Mutating a nanobody against signal recognition particle 19 kDa protein

The target was the signal recognition particle 19 kDa protein from the TACK group: MKDYDRIILWLDYFNSKFSRSCGRRVPTNLAVSSPTLEELVEAAKMLGYEVEAYKAKYPKRNYLESGYISIPKTKSKNAVIKEISKALAQVRGMKRQKS

The starting nanobody, numbered sequentially like the target, was: QVQLQESGGGLVQAGGSLRLSCAASGYIEGIKSIGWYRQAPGKEREFVAAIAWDGRTNYADSVKGRFTISRDNAKNTVYLQMNSLKPEDTAVYYCAAARQRGGELTFYWGQGTQVTVSS

Predicted structure:
Amino acid sequence: MKDYDRIILWLDYFNSKFSRSCGRRVPTNLAVSSPTLEELVEAAKMLGYEVEAYKAKYPKRNYLESGYISIPKTKSKNAVIKEISKALAQVRGMKRQKS
Amino acid sequence: QVQLQESGGGLVQAGGSLRLSCAASGYIEGIKSIGWYRQAPGKEREFVAAIAWDGRTNYADSVKGRFTISRDNAKNTVYLQMNSLKPEDTAVYYCAAARQRGGELTFYWGQGTQVTVSS
């Protein structure tokens, strides 16, 4: 199997507090409020991806700290975004329960 | 439905080792990965390690080099070998499975096993 290209997934894609013009790439009901880079990394790691993570400001809104992950492309970017959004919701829900 | 049963927790002195097991049963077709989270008192539950169906492993930075996740050939039981344990590793450890079927992704969780590391 040859190495795949990589895709970049910004935190902003998944943030329910942002409009689509501000970078959100999933419907609000599939997003979480103010996701952290740690949560995004955990979601991708639980799905088995090789994850590289970087703190950075989102290009369209460079006044806020953000971050992104780089993972191997195994399917369309939109399919991966949906997969990650569902895993991220599970990570967020787990972190808010059993304290 | 997927059931996860953890075992192997206990009390151990700092520097010691424990091996956790997670047995998966029920409707296990579609599991993409099995892994471990942990939750210390007063803290959020955090990722520890996961092993994907294809054998690829991931670890939290805080446990790399000390913990090793593995899976038996039947792929129904996952192990977490925890070496060089520190008091900071004290937590309830939960087995977690990510299952994907028909466009749905669901995490399943075990009941947890206590690991206590005394100084």

All structures and binding effects described here were computed, not measured.

The first candidate carried K32R/A52M. In CDR1, K32 formed a salt bridge with target E83 and lay near the like-charged target K75, while A52 in CDR2 only grazed target G48. The pair was predicted to be beneficial, and this became the current lead. R32 kept both charged neighbours, packed against target L47 and hydrogen-bonded to its backbone, and M52 covered target L47 and G48. Binder D61 also gained a salt bridge with target K45. The longer side chains probably filled this patch better, though neither was tested alone.

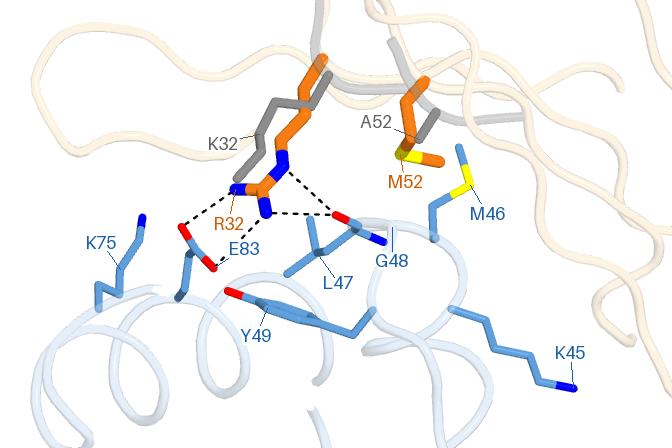
K32R/A52M near target L47, G48, K75 and E83, with old side chains in gray, new ones in orange and target residues in blue. The close-ups each come from a single predicted structure, whose polar contacts are dashed; a bond that most other predictions lack is treated as absent in the text.

G103W/L105Q altered CDR3, where the G103 backbone hydrogen-bonded to target K86 and L105 rested on target L47, K86 and A87. Computed binding went down sharply, and no reliable complex emerged. Tryptophan may have restricted the loop, or glutamine may have been too polar for the leucine site.

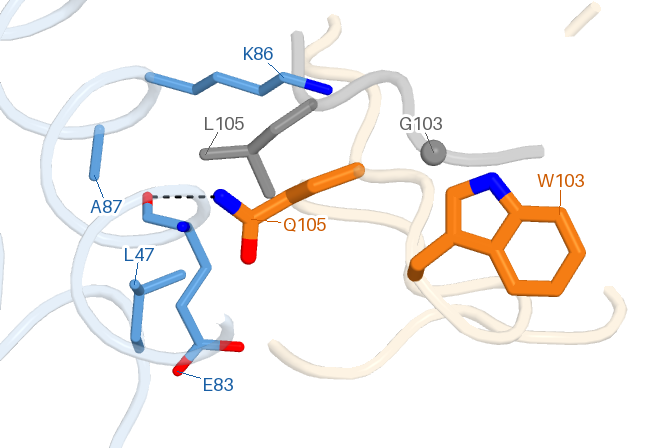
G103W/L105Q beside target L47, E83, K86 and A87.

Next came A50F/F107Y. A50 in CDR2 lay against target M46, while F107 in CDR3 contacted target M46, A87 and Q90. This candidate was a much poorer predicted binder and could not be placed with confidence. A phenyl ring at position 50 could have crowded target M46, but the two effects were not separated.

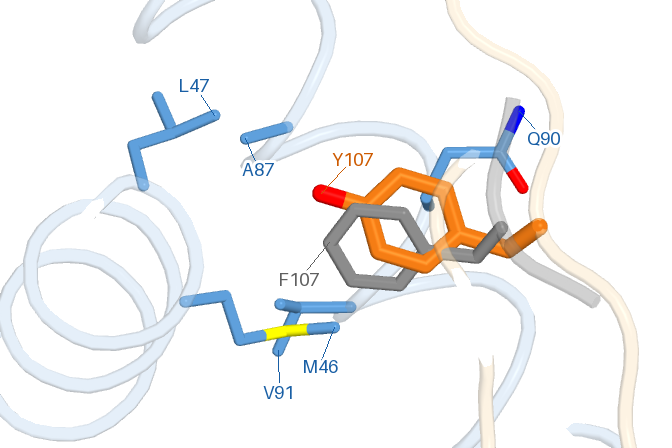
F107Y among target M46, A87, Q90 and V91.

In G35A/L105I, a CDR1 glycine that skimmed target M46 changed together with the leucine on target L47, K86 and A87. The combination was expected to hurt badly. A35 made no steady contact, I105 touched only target K86, and binder F47 and A50 lost their packing against target M46. Despite new contacts elsewhere, the nanobody seemed to have shifted into a poorer fit.

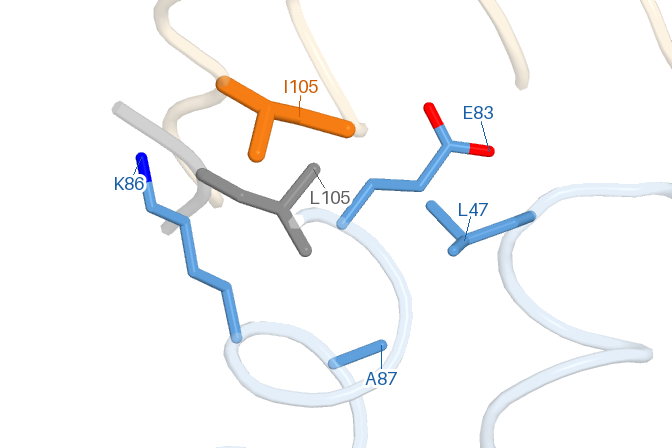
L105I with target L47, E83, K86 and A87.

A98V/F107V replaced two CDR3 residues that met target M46, with F107 also reaching target A87 and Q90. Computed binding went down. V98 scarcely reached target M46, and V107 lost both the contact with target A87 and the backbone hydrogen bond to target Q90. Valine was probably too short to stand in for the ring, although A98V may have contributed.

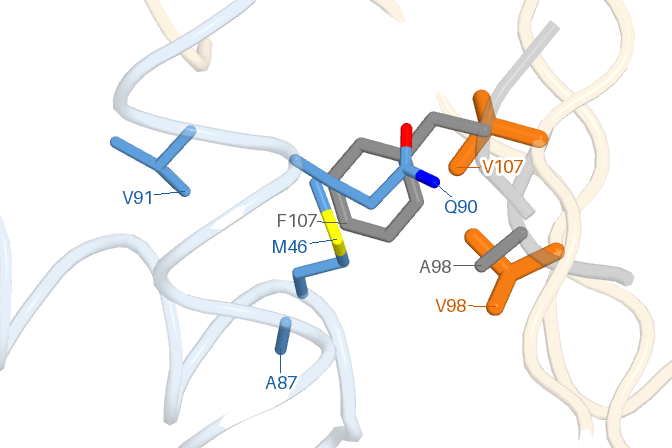
A98V/F107V facing target M46, A87, Q90 and V91.

Y59R/A98Y involved a CDR2 tyrosine whose backbone hydrogen-bonded to target K45, and again the alanine against target M46. It was predicted to be highly deleterious. With no dependable structure, the cause remained uncertain, but tyrosine may not have fitted where alanine already touched the target.

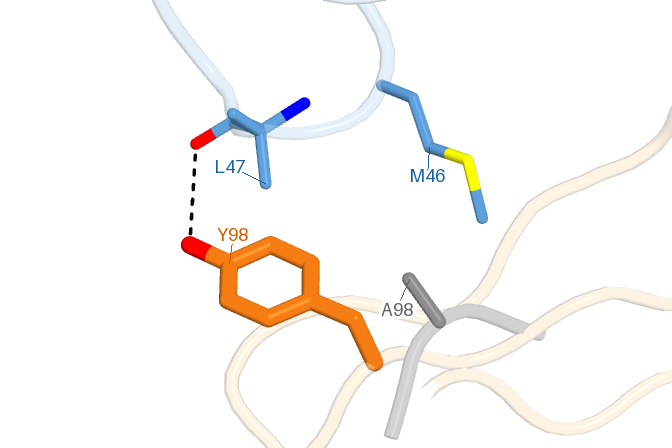
A98Y next to target M46 and L47.

R56H/Y59Q lay entirely in CDR2, where R56 hydrogen-bonded to the backbone of target G48 and Y59 bonded through its own backbone to target K45. The result was a far poorer predicted binder. H56 leaned on target E50 instead, Q59 only brushed target K45, and binder D61 lost its salt bridge to that lysine. Losing these polar links together plausibly loosened this side of the interface.

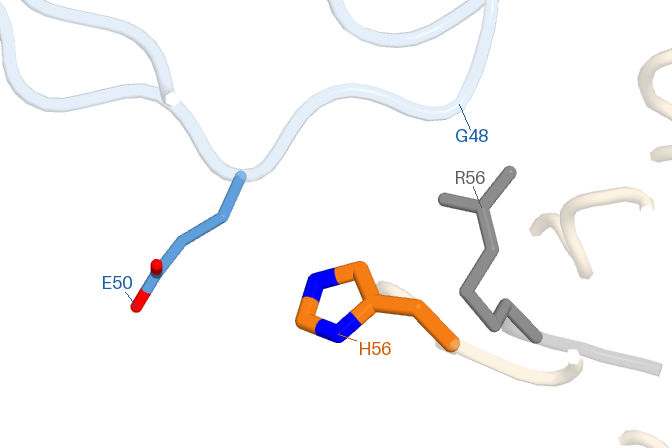
R56H with target G48 and E50.

R32E/Y59R reversed the charge of the arginine that engaged target L47 and E83, and replaced the tyrosine beside target K45. The mutations were predicted to be severely damaging, and the binding mode was left unresolved. Repulsion between E32 and target E83 was one likely cause, though Y59R could have shared the blame.

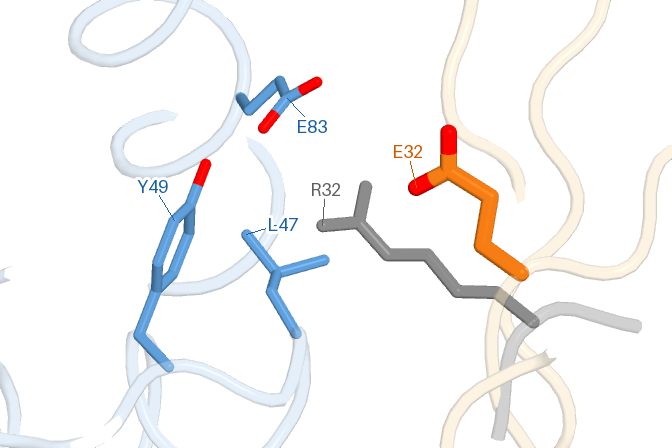
R32E near target L47, Y49 and E83.

Y59L/L105F removed a ring beside target K45 and added one where leucine met target L47, K86 and A87. Computed binding fell steeply. No trustworthy arrangement of the chains was obtained, so contacts could not explain the loss.

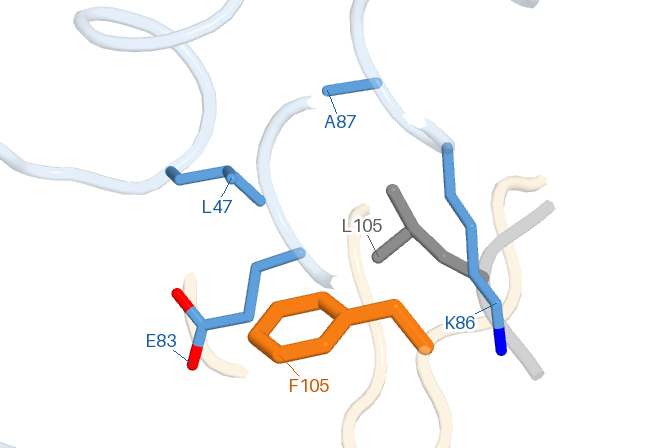
L105F alongside target L47, E83, K86 and A87.

The candidate R32N/N58L changed the arginine paired with target E83 and a CDR2 asparagine that hydrogen-bonded to the backbones of target K45 and Y49. It was expected to hurt greatly, and its position on the target was uncertain. A leucine side chain cannot form those hydrogen bonds and asparagine cannot form a salt bridge, so either loss may have mattered.

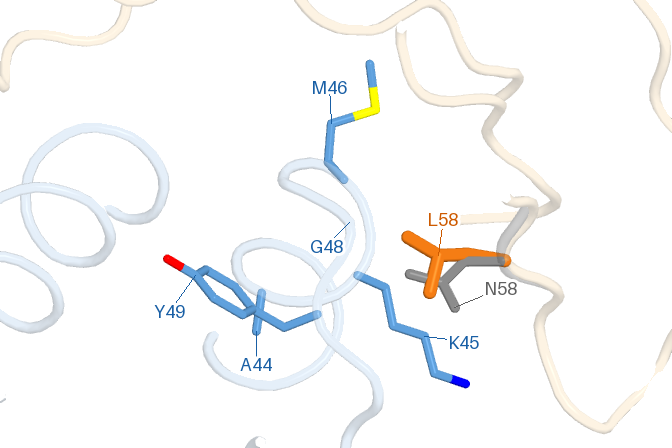
N58L overlaid on the current lead's pose, near target K45, G48 and Y49.

L105I was then tried alone, at the CDR3 leucine contacting target L47, K86 and A87. Computed binding went up, and the mutation joined K32R/A52M in the current lead. I105 stayed on target L47 and now reached target E83, suggesting that branching closer to the backbone suited this surface. The result also pointed to G35A as the harmful addition in G35A/L105I.

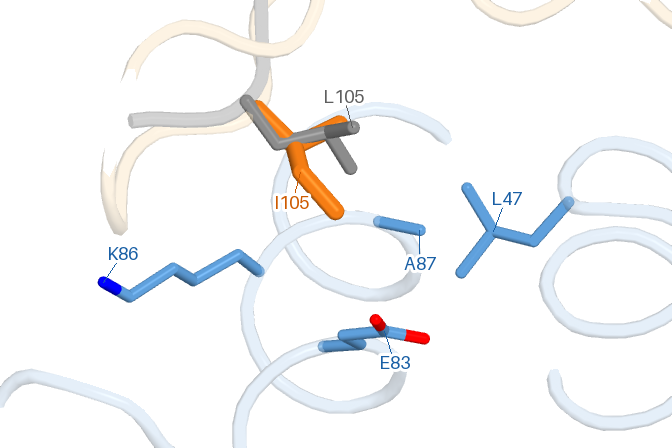
L105I against target L47, E83, K86 and A87.

A98E/Q100K put charges into CDR3, where A98 sat against target M46 and Q100 made glancing contact with target E83. The pair was predicted to be strongly deleterious and gave no convincing complex. Lysine could in principle have paired with target E83, but burying glutamate beside a methionine may have cost more.

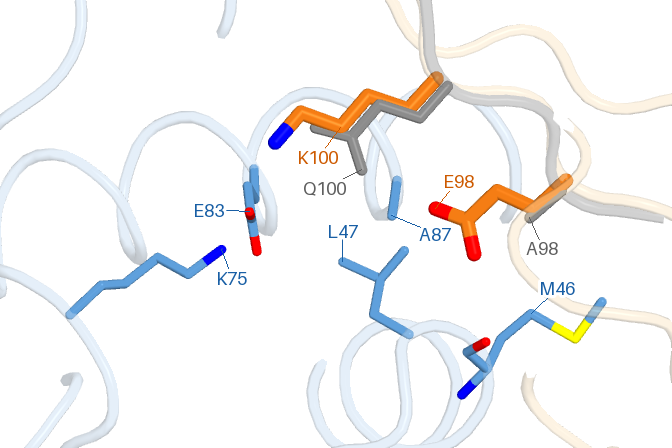
A98E/Q100K superimposed on the current lead's pose, with target M46, L47, K75 and E83.

With R32D/A97V, the mutations fell on the salt-bridge partner of target E83 and a CDR3 alanine at the edge of target M46. This was a much poorer predicted binder, with no well-defined placement. Aspartate probably lacked arginine's reach and repelled target E83, while the effect of valine remained unknown.

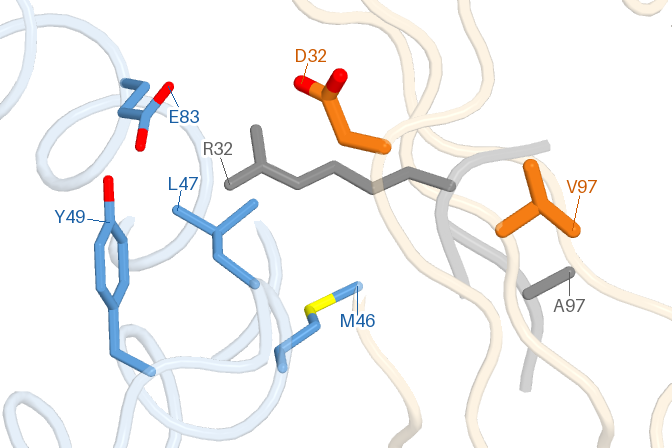
R32D/A97V with target M46, L47, Y49 and E83.

E104D/F107Y made two conservative changes in CDR3. E104 had little contact with target K86, and F107 lay across target M46, A87 and Q90. The pair was predicted to be advantageous and was carried into the current lead. D104 formed a salt bridge with target K86, and Y107 added target V91 to the existing ring contacts. Framework Y37 exchanged target M94 for M46 and V91. The new charge pair, the broader packing or both could have explained the gain.

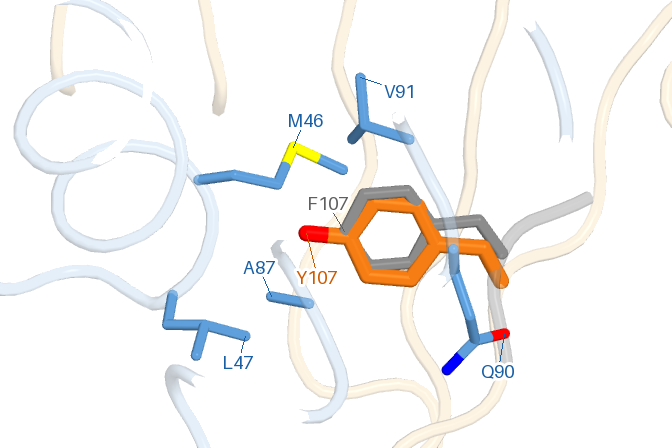
F107Y surrounded by target M46, L47, A87, Q90 and V91.

I105M replaced an isoleucine that by now touched target L47, E83 and K86 and hydrogen-bonded through its backbone to target Q90. Computed binding dropped a long way. Methionine retained only target L47, suggesting that the site needed a compact, branched shape as well as hydrophobicity.

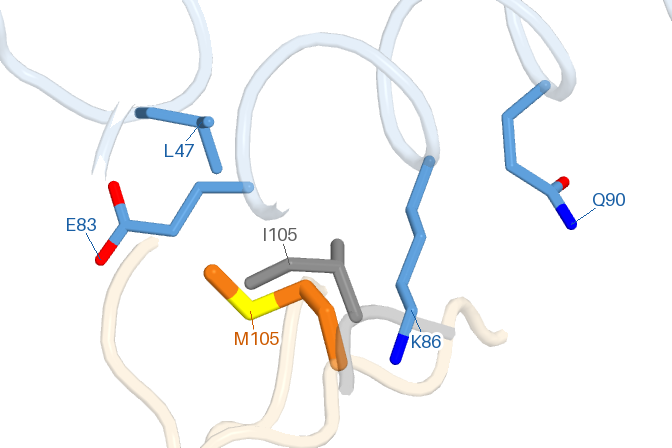
I105M beside target L47, E83, K86 and Q90.

Y107F removed the hydroxyl from the ring contacting target M46, A87, Q90 and V91. The reversion was expected to hurt. F107 no longer reached target V91, and binder Y37 lost target M46 and V91. Because D104 stayed in place, this isolated a predicted benefit of tyrosine, probably from the extra packing.

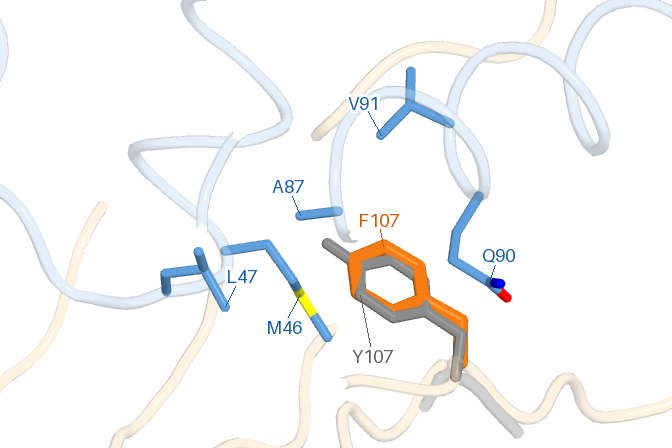
Y107F among target M46, A87, Q90 and V91.

G35I/D104E enlarged the glycine bordering target M46 and lengthened the acid paired with target K86. It was predicted to be very damaging, and no credible bound structure resulted. Since earlier leads had accommodated E104, crowding at position 35 was the likelier cause, in keeping with G35A.

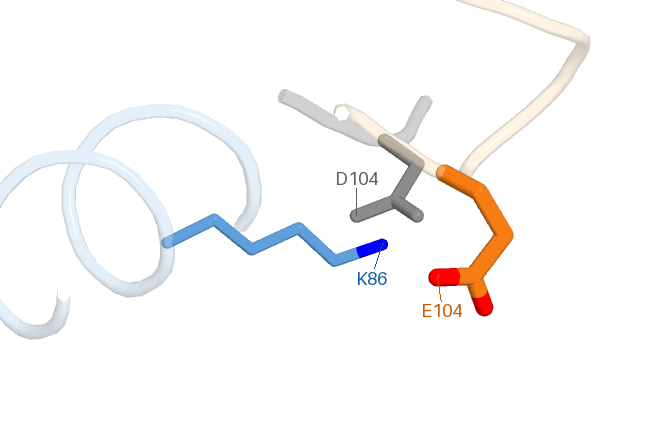
D104E next to target K86.

R32I/M52L changed the arginine contacting target L47, Y49 and E83 and the methionine over target L47 and G48. The candidate was a far poorer predicted binder. I32 lost the salt bridge and hydrogen bonds and hardly reached target L47, while L52 kept only target G48. The shorter side chains apparently left this patch poorly covered.

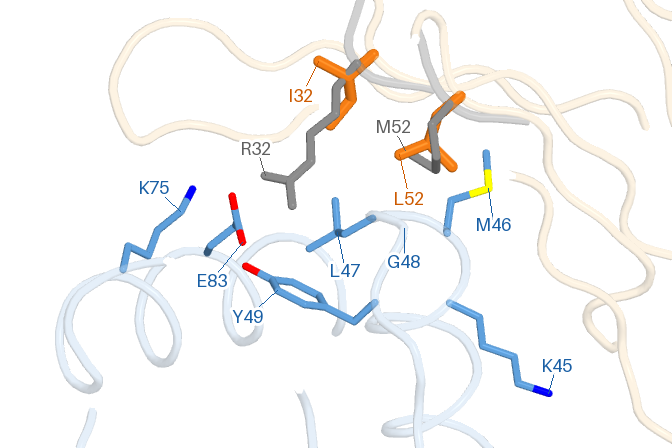
R32I/M52L near target L47, G48, Y49 and E83.

The best design overall carried K32R/A52M/E104D/L105I/F107Y and was a far better predicted binder than the start, with a confidently modelled interface. Its sequence was: QVQLQESGGGLVQAGGSLRLSCAASGYIEGIRSIGWYRQAPGKEREFVAAIMWDGRTNYADSVKGRFTISRDNAKNTVYLQMNSLKPEDTAVYYCAAARQRGGDITYYWGQGTQVTVSS

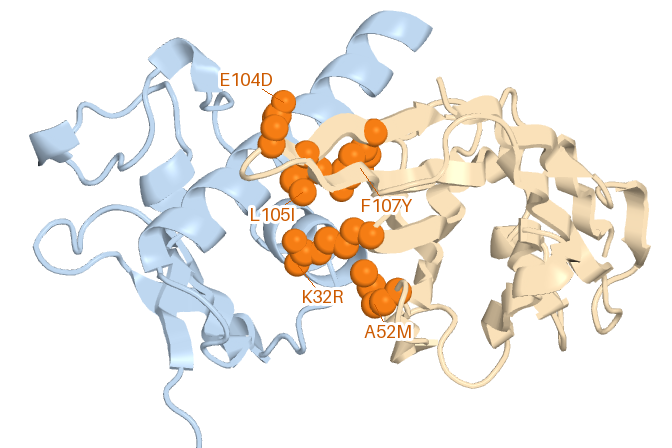
The whole final complex, with the target in pale blue, the binder in pale orange and side chains that differ from the start as orange spheres.

For this target, the predictions favored closely fitted packing around target M46, L47, A87 and V91. On the binder, that meant tyrosine at 107 and isoleucine at 105, each supported by single mutations, with framework Y37, F47 and W109 completing the surface. Around this core, they favored a long, positive R32 facing target E83, a flexible, hydrophobic M52 over target L47 and G48, and the acids D104 and D61 opposite target K86 and K45, although these were not tested singly. The preferred design also kept the hydrogen bonds from binder R56, N58 and Y59 to the stretch from target K45 to Y49.

The predictions argued for keeping glycine at binder position 35 and, less certainly, alanine at 50 and 98, all close to target M46. They disfavored methionine at 105 and smaller side chains at 107, as well as candidates that put an acidic or shorter neutral residue at 32 or replaced the CDR2 hydrogen-bonding residues.